Interviewer: The target is an SMI1/KNR4 family protein from Pseudomonadota.

Target sequence: MDLIERIIAKESGVPASPESIRLEEIKLGFPFPPDLKKIYLTVANGGIGPGYKLLGVKGGHTSDEGDSIAELYTLLNSADPEDPELKWPEGLIPFCHWGCAIYSCFDATKEEFPVVWYDPNMRESGEPVELMFSPHKNAFVDWLASWLDGKDLWGDRYTS

Starting binder: SNEELLESLEEEIEQTDDPELRARLEDERDKALEMLSRGFKIGVRKVAGEIARLIERWEERNQ

Predicted structure:
């Protein structure tokens, strides 16, 4: 069964318009993973998925602060004068929120869009930025398939 | 301190009547406790700020 058909069978909502997806990619400066773009076009503008759900493009499901996926990425890239060593990795885009300020992110600079954990709780000001990130899945499709297989993605944080 | 954060969160949970918001706060508390028990850190200011914004946006949607 196709991954999109599996998602529709599990959960669906109100899709995004093609124009809103295009505008969001322009704001990001990176393309979405192909399967995420299909979700936005045909299944839901975020608001489905594990945890506190996939972020949508503008007009869809938002972070706790009310940001779309591109708005949140833009915010994280903003310079913080009180923490000048905090430099967000280019092309690392938060897409699913979990609470406690924790997100899953995909890396848009790589062909397979690998997924990493973003946990800002693991770093104090002045420490290496790398402390906030840890690898999770080698490709976005693997993350998506794990969710659809009923795997406990959050529980993966507690296993090596 | 992590103890002060958890106490504040428990007080907020106790004061929250809306069942959906309460469940979200309880889940946040449970995740924070699990993370601490497993040796992870909790960024007190980051988590407190997230909770404040969650409550503020919840009130805006349900006014």
């Amino acid at each position: 069964m196709d991954l999109i058909e599996r998602i529709i069978a599990k959960e669906s909502g109100v899709p995004a318009s093609p124009e809103s997806i295009r505008l969001e990619e322009i704001k990001l400066g990176f393309p979405f993973p192909p399967d995420l773009k299909k979700i936005y076009l045909t299944v839901a503008n975020g608001g489905i998925g594990p945890g506190y759900k996939l972020l949508g493009v503008k007009g869809g499901h938002t972070s706790d602060e009310g940001d779309s996926i591109a708005e949140l990425y833009t915010l994280l890239n903003s310079a913080d004068p009180e923490d000048p060593e905090l430099k967000w990795p280019e092309g690392l885009i938060p897409f699913c929120h979990w609470g406690c300020a924790i997100y899953s992110c995909f890396d848009a600079t790589k062909e397979e869009f690998p997924v990493v954990w973003y946990d800002p709780n693991m770093r104090e000001s002045g420490e290496p930025v790398e402390l906030m990130f840890s690898p999770h899945k080698n490709a976005f499709v693997d993350w998506l398939a794990s969710w659809l297989d009923g795997k406990d993605l959050w529980g993966d944080r507690y296993t090596s | 301190s992590n103890e002060e954060l958890l106490e504040s969160l428990e007080e907020e949970i106790e004061q929250t009547d809306d069942p959906e918001l309460r469940a979200r706060l309880e889940d946040e508390r449970d995740k924070a406790l699990e993370m601490l028990s497993r040796g992870f850190k909790i960024g007190v200011r980051k988590v407190a700020g997230e909770i404040a914004r969650l409550i503020e946006r919840w009130e805006e949607r349900n006014q």

Designer: All structures and binding outcomes here are predictions, with no measurements behind them.

Interviewer: What happens in the first round, with Lys31→Met and Lys46→Trp in the binder?

Designer: The pair ranks far worse. Lys31, in helix 2, hydrogen-bonds to the target's Trp98 backbone and rests against its Trp154, while Lys46, in helix 3, meets target Pro120. The variant cannot be placed reliably, and neither mutation can be singled out.

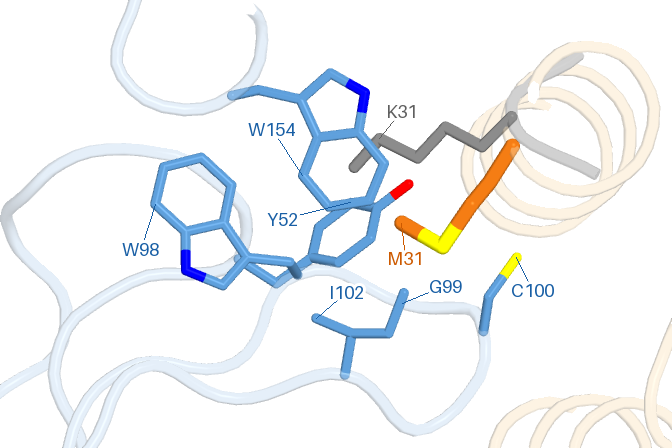
Lys31→Met, overlaid on the earlier pose near target Trp98 and Trp154, with the old side chain gray, the new one orange and target residues blue. Here and below, any dashes link polar atoms that lie close in one sampled model; the discussion ignores those that don't recur across predictions.

Interviewer: What about Arg24→Lys with Phe40→Leu?

Designer: They are expected to reduce affinity. Arg24, in helix 2, contacts target Tyr52 and forms a salt bridge with target Asp64. The loop residue Phe40 lies against target Met122, Arg157 and Tyr158. Smaller replacements may fall short of these partners, but there is no dependable pose to check.

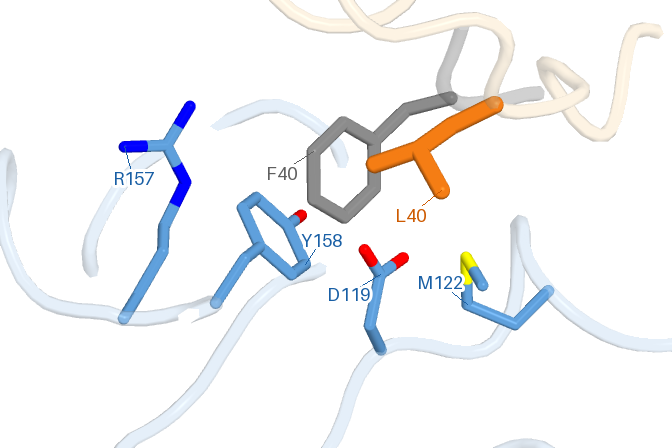
Phe40→Leu beside target Met122, Arg157 and Tyr158.

Interviewer: And Arg53→Ala, in helix 3?

Designer: It ranks better and becomes the parent sequence, on which further mutations are made. Alanine still touches target Glu65, so the long charged side chain seems unnecessary. Binder Arg57 loses a hydrogen bond to the target's Asp64 backbone, and the contacts don't explain the gain.

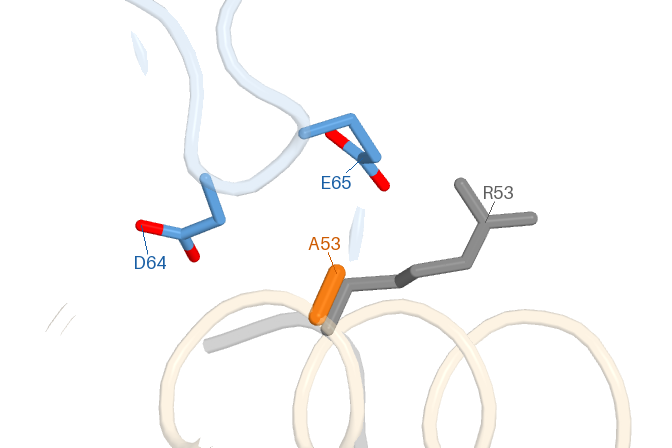
Arg53→Ala near target Asp64 and Glu65.

Interviewer: How do Arg38→His and Gly43→Asn fare?

Designer: This variant is predicted to bind better, and both are kept. His38 preserves helix 2's contact with target Tyr158. In the loop, Asn43 retains glycine's backbone hydrogen bond to target Asn121, settles against that residue and adds a bond to the target's Pro120 backbone. Binder Arg45 also gains a salt bridge with target Asp80. These polar contacts may help, though neither mutation is isolated.

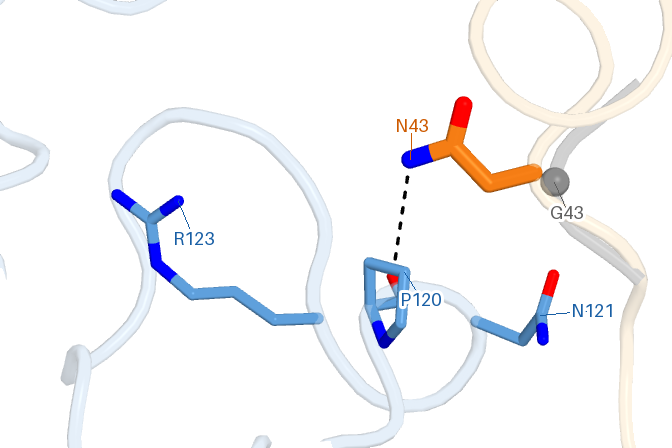
Gly43→Asn with target Pro120, Asn121 and Arg123.

Interviewer: What comes of Arg24→Ala plus Val47→Lys?

Designer: Predicted binding is far worse, and no trustworthy pose emerges. Alanine cannot form the salt bridge to target Asp64, and lysine brings a charge to where helix 3's Val47 sits against target Cys100. Either could be responsible.

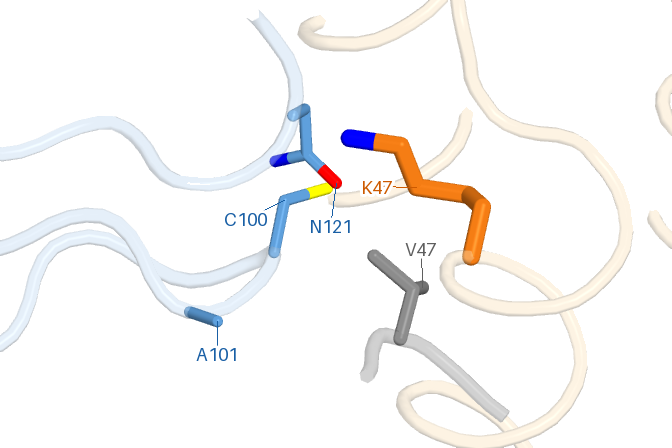
Val47→Lys near target Cys100, Ala101 and Asn121.

Interviewer: And Lys31→Ser with Arg45→Gln?

Designer: That ranks worse. Serine gives up lysine's contacts with target Trp98 and Trp154 and only grazes target Cys100. In helix 3, neutral Gln45 loses the salt bridges to target Asp80 and Glu82. Lost reach and lost charge are both plausible causes.

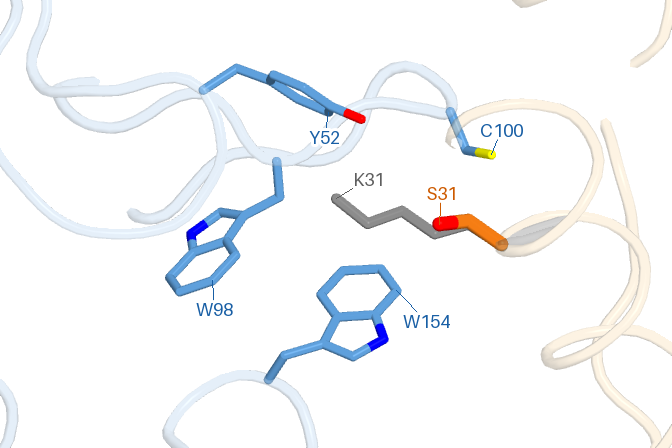
Lys31→Ser among target Trp98, Cys100 and Trp154.

Interviewer: What do Ile42→Leu and Glu60→Arg do?

Designer: Together they are expected to enhance affinity, and they join the parent sequence. Ile42, in the loop, only brushes target Asn121, whereas leucine fits against target Cys100. Position 60, in helix 3, has no lasting target contact before or after, though positive charge may suit this acidic target. The credit can't be divided.

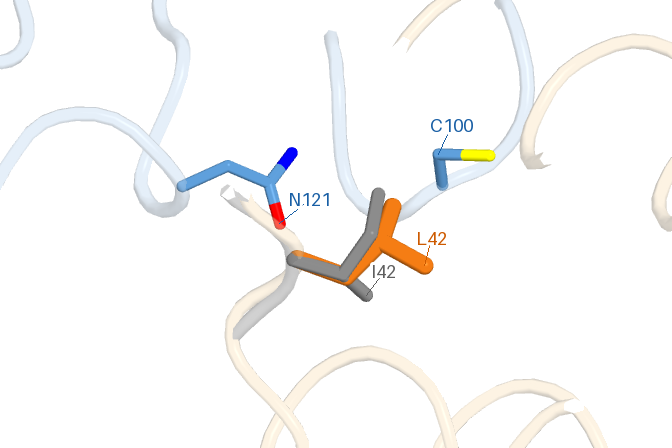
Ile42→Leu beside target Cys100 and Asn121.

Interviewer: How about Arg24→Phe alone?

Designer: It ranks far worse. The ring still lies against target Tyr52, but the salt bridge with target Asp64 disappears. That suggests packing alone is not enough at this position.

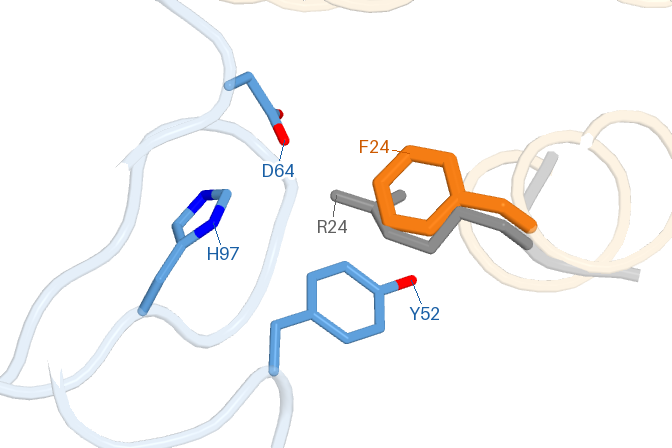
Arg24→Phe with target Tyr52, Asp64 and His97.

Interviewer: And Ala32→Ile with Glu50→Asp?

Designer: The prediction is worse binding. Position 32, in helix 2, only skims target Cys100 either way. Glu50, in helix 3, hydrogen-bonds to target His97 and the backbone of target Cys100 and Ala101. In this variant the shorter aspartate loses those bonds and sits near the like-charged target Glu65, though Ile32 may have a part in that.

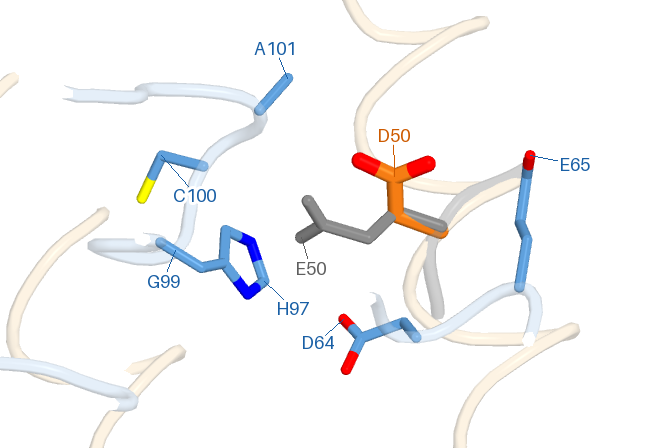
Glu50→Asp near target Glu65, His97, Cys100 and Ala101.

Interviewer: What does Glu56→Arg do?

Designer: It ranks about the same, so the parent sequence stands. Neither side chain at this helix 3 position holds a contact with the target, which may be why reversing the charge matters little.

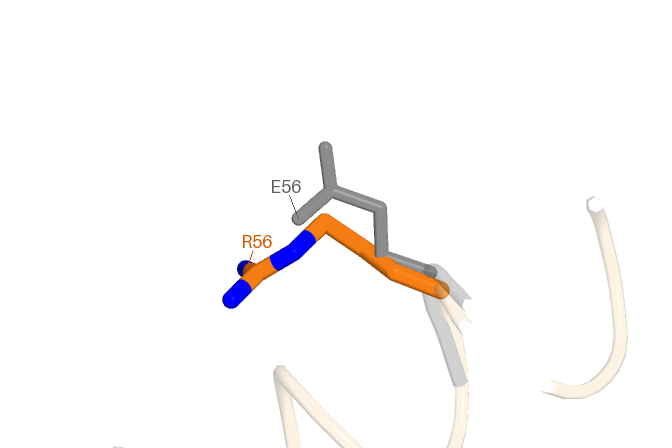
Glu56→Arg, with no target residue close enough to draw.

Interviewer: What about Asn43→Tyr in the loop?

Designer: That is expected to reduce affinity sharply. Tyrosine hydrogen-bonds to target Asp119 and touches target Asn121 and Met122, but asparagine's bonds to target Pro120 and Asn121 are gone and the binder shifts. The ring may be too bulky for the original fit.

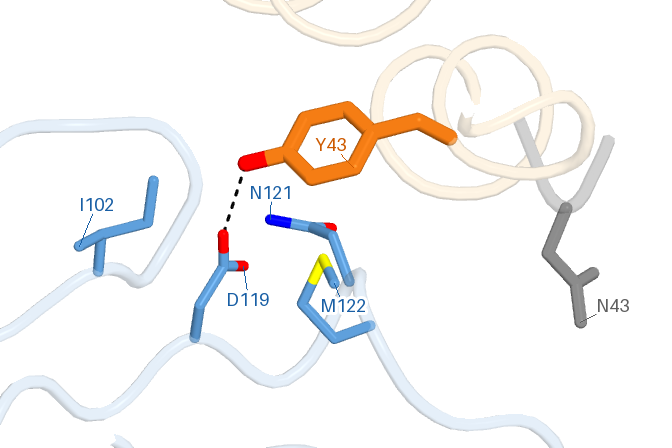
Asn43→Tyr near target Asp119, Asn121 and Met122, with the old binder overlaid on the new pose.

Interviewer: And Lys46→His together with Glu50→Asp?

Designer: The combination ranks worse. His46 stays against target Pro120, and Asp50 keeps the bonds to target His97, Cys100 and Ala101. However, its negative charge now lies near target Glu65 as well as Asp64. Repulsion could contribute, as could losing the lysine's charge.

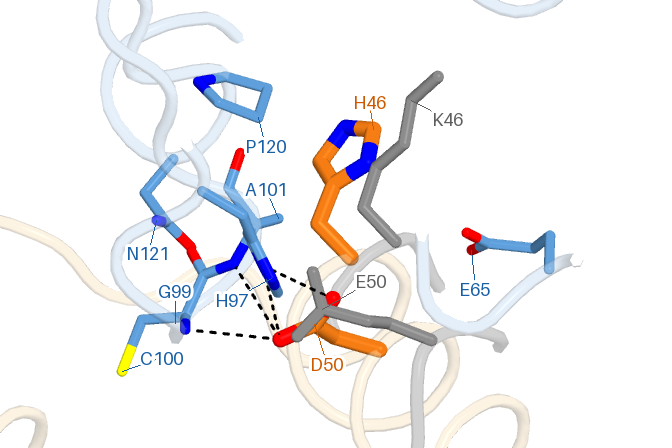
Glu50→Asp and Lys46→His with target Glu65, His97, Cys100 and Pro120.

Interviewer: How does Arg24→Tyr compare with the parent sequence?

Designer: It is predicted to bind far worse. Tyrosine keeps the contact with target Tyr52 and even hydrogen-bonds to target Asp64. As with phenylalanine, the salt bridge is missing, and a neutral hydroxyl appears to be a poor substitute.

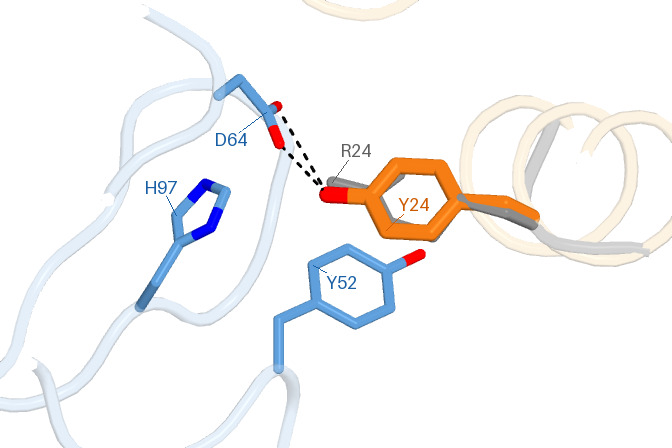
Arg24→Tyr beside target Tyr52, Asp64 and His97.

Interviewer: And Met35→Gly, in helix 2?

Designer: It ranks worse. Methionine spans target Cys100, Ile102, Asn121 and Trp154, while glycine makes just a glancing contact with target Tyr158. This probably leaves a largely hydrophobic patch uncovered, and glycine may also loosen the helix.

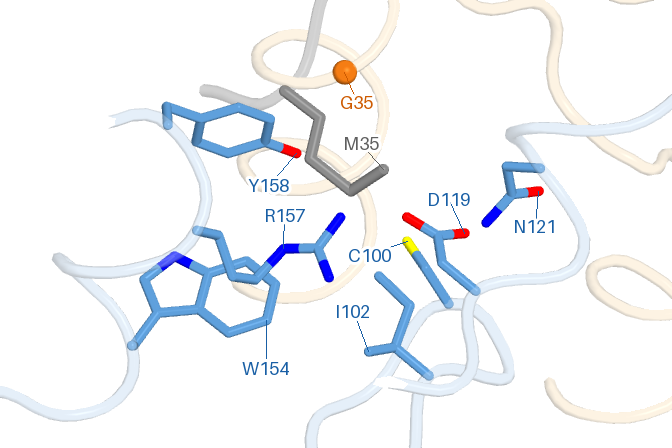
Met35→Gly among target Cys100, Ile102, Asn121 and Trp154.

Interviewer: What follows from Arg24→Leu with Val47→Ser?

Designer: A large reduction in affinity is expected. Leucine cannot pair with the charge of target Asp64, and serine offers target Cys100 less nonpolar surface than valine. With the bound arrangement uncertain, both explanations are guesses from chemistry.

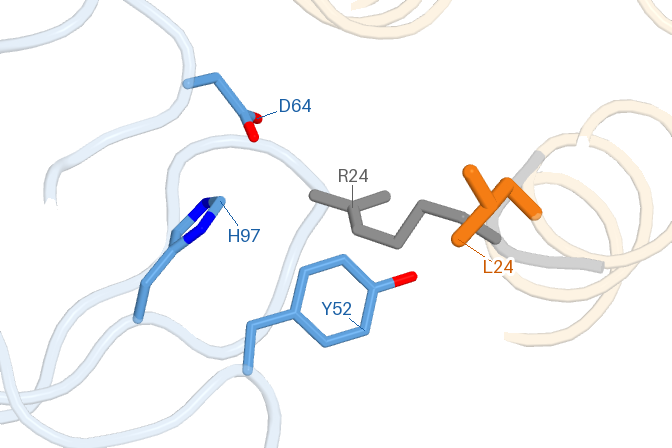
Arg24→Leu near target Tyr52, Asp64 and His97.

Interviewer: And Asp27→Trp with Glu50→Leu?

Designer: They rank far worse. In helix 2, Trp27 still touches target Tyr52 but lacks aspartate's hydrogen bond to it. Leu50 leans on target Glu65 and Ala101 without any of glutamate's hydrogen bonds. Nonpolar contact seems not to make up for the polar bonds, though either site could dominate.

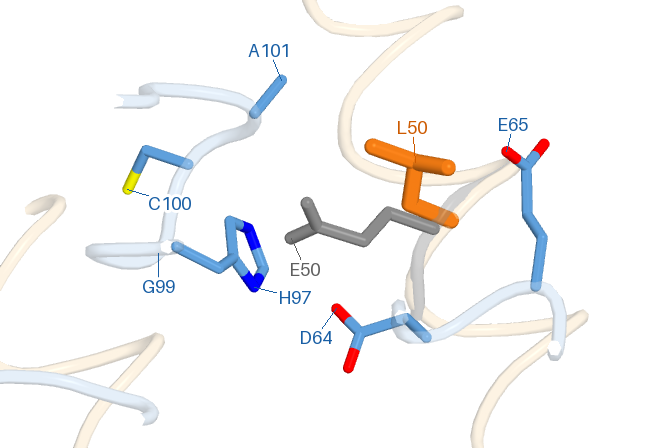
Glu50→Leu with target Glu65, His97, Cys100 and Ala101.

Interviewer: What about Glu50→Asp combined with Glu56→Arg?

Designer: This pair is predicted to bind better, and both are kept. Asp50 holds the bonds to target His97, Cys100 and Ala101 and no longer crowds target Asp64, which gains a salt bridge with binder Arg57 and a backbone hydrogen bond from binder Arg60. Arg56 still has no stable target contact. Relief of repulsion is plausible, but Arg56 alone changes little and Asp50 ranks worse with other partners, so the benefit may depend on the combination.

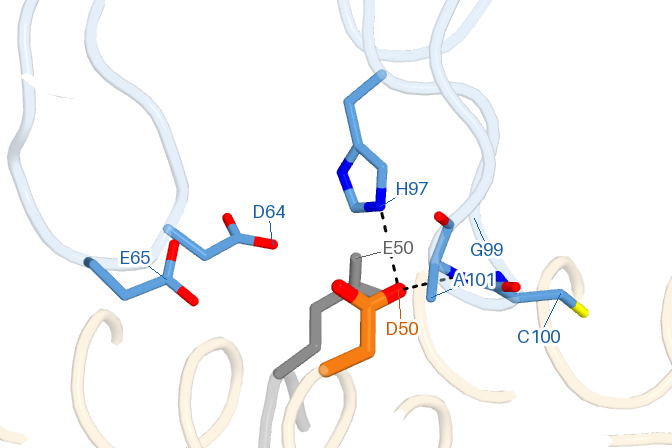
Glu50→Asp beside target Asp64, His97, Cys100 and Ala101.

Interviewer: Which design ranks best overall?

Designer: The one from that last round, which ranks far better than the start and has a confidently predicted interface. It carries Arg38→His, Ile42→Leu, Gly43→Asn, Glu50→Asp, Arg53→Ala, Glu56→Arg and Glu60→Arg.

Final binder: SNEELLESLEEEIEQTDDPELRARLEDERDKALEMLSHGFKLNVRKVAGDIAALIRRWERRNQ

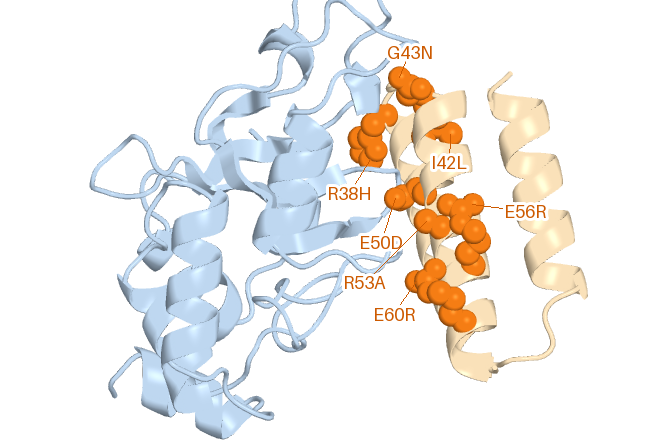
The final complex, with the target pale blue, the binder pale orange and side chains that differ from the start as orange spheres.

Interviewer: So what does this target want from a binder?

Designer: In helix 2, the predictions favor arginine at 24, pairing with target Asp64, and methionine at 35, covering target Cys100 and Ile102. In the loop they favor a compact hydrogen-bonding asparagine at 43, beside target Pro120 and Asn121, and in helix 3 a small alanine at 53.

Paired mutations give less direct support for Asp27 bonding to target Tyr52, Lys31 reaching the target's Trp98 backbone, aromatic Phe40 against target Met122 and Tyr158, and nonpolar Val47 against target Cys100. They also point to a carboxylate at 50 that bonds to target His97, Cys100 and Ala101 while staying clear of nearby acids. In the final model, positive side chains meet the target's acids: binder Arg45 and Lys46 at target Asp80, and binder Arg57 at target Asp64.

The predictions argue most clearly against aromatic rings at 24, tyrosine at 43 and glycine at 35, and more tentatively against trading the polar contacts at 27, 31 and 50 for hydrophobic bulk.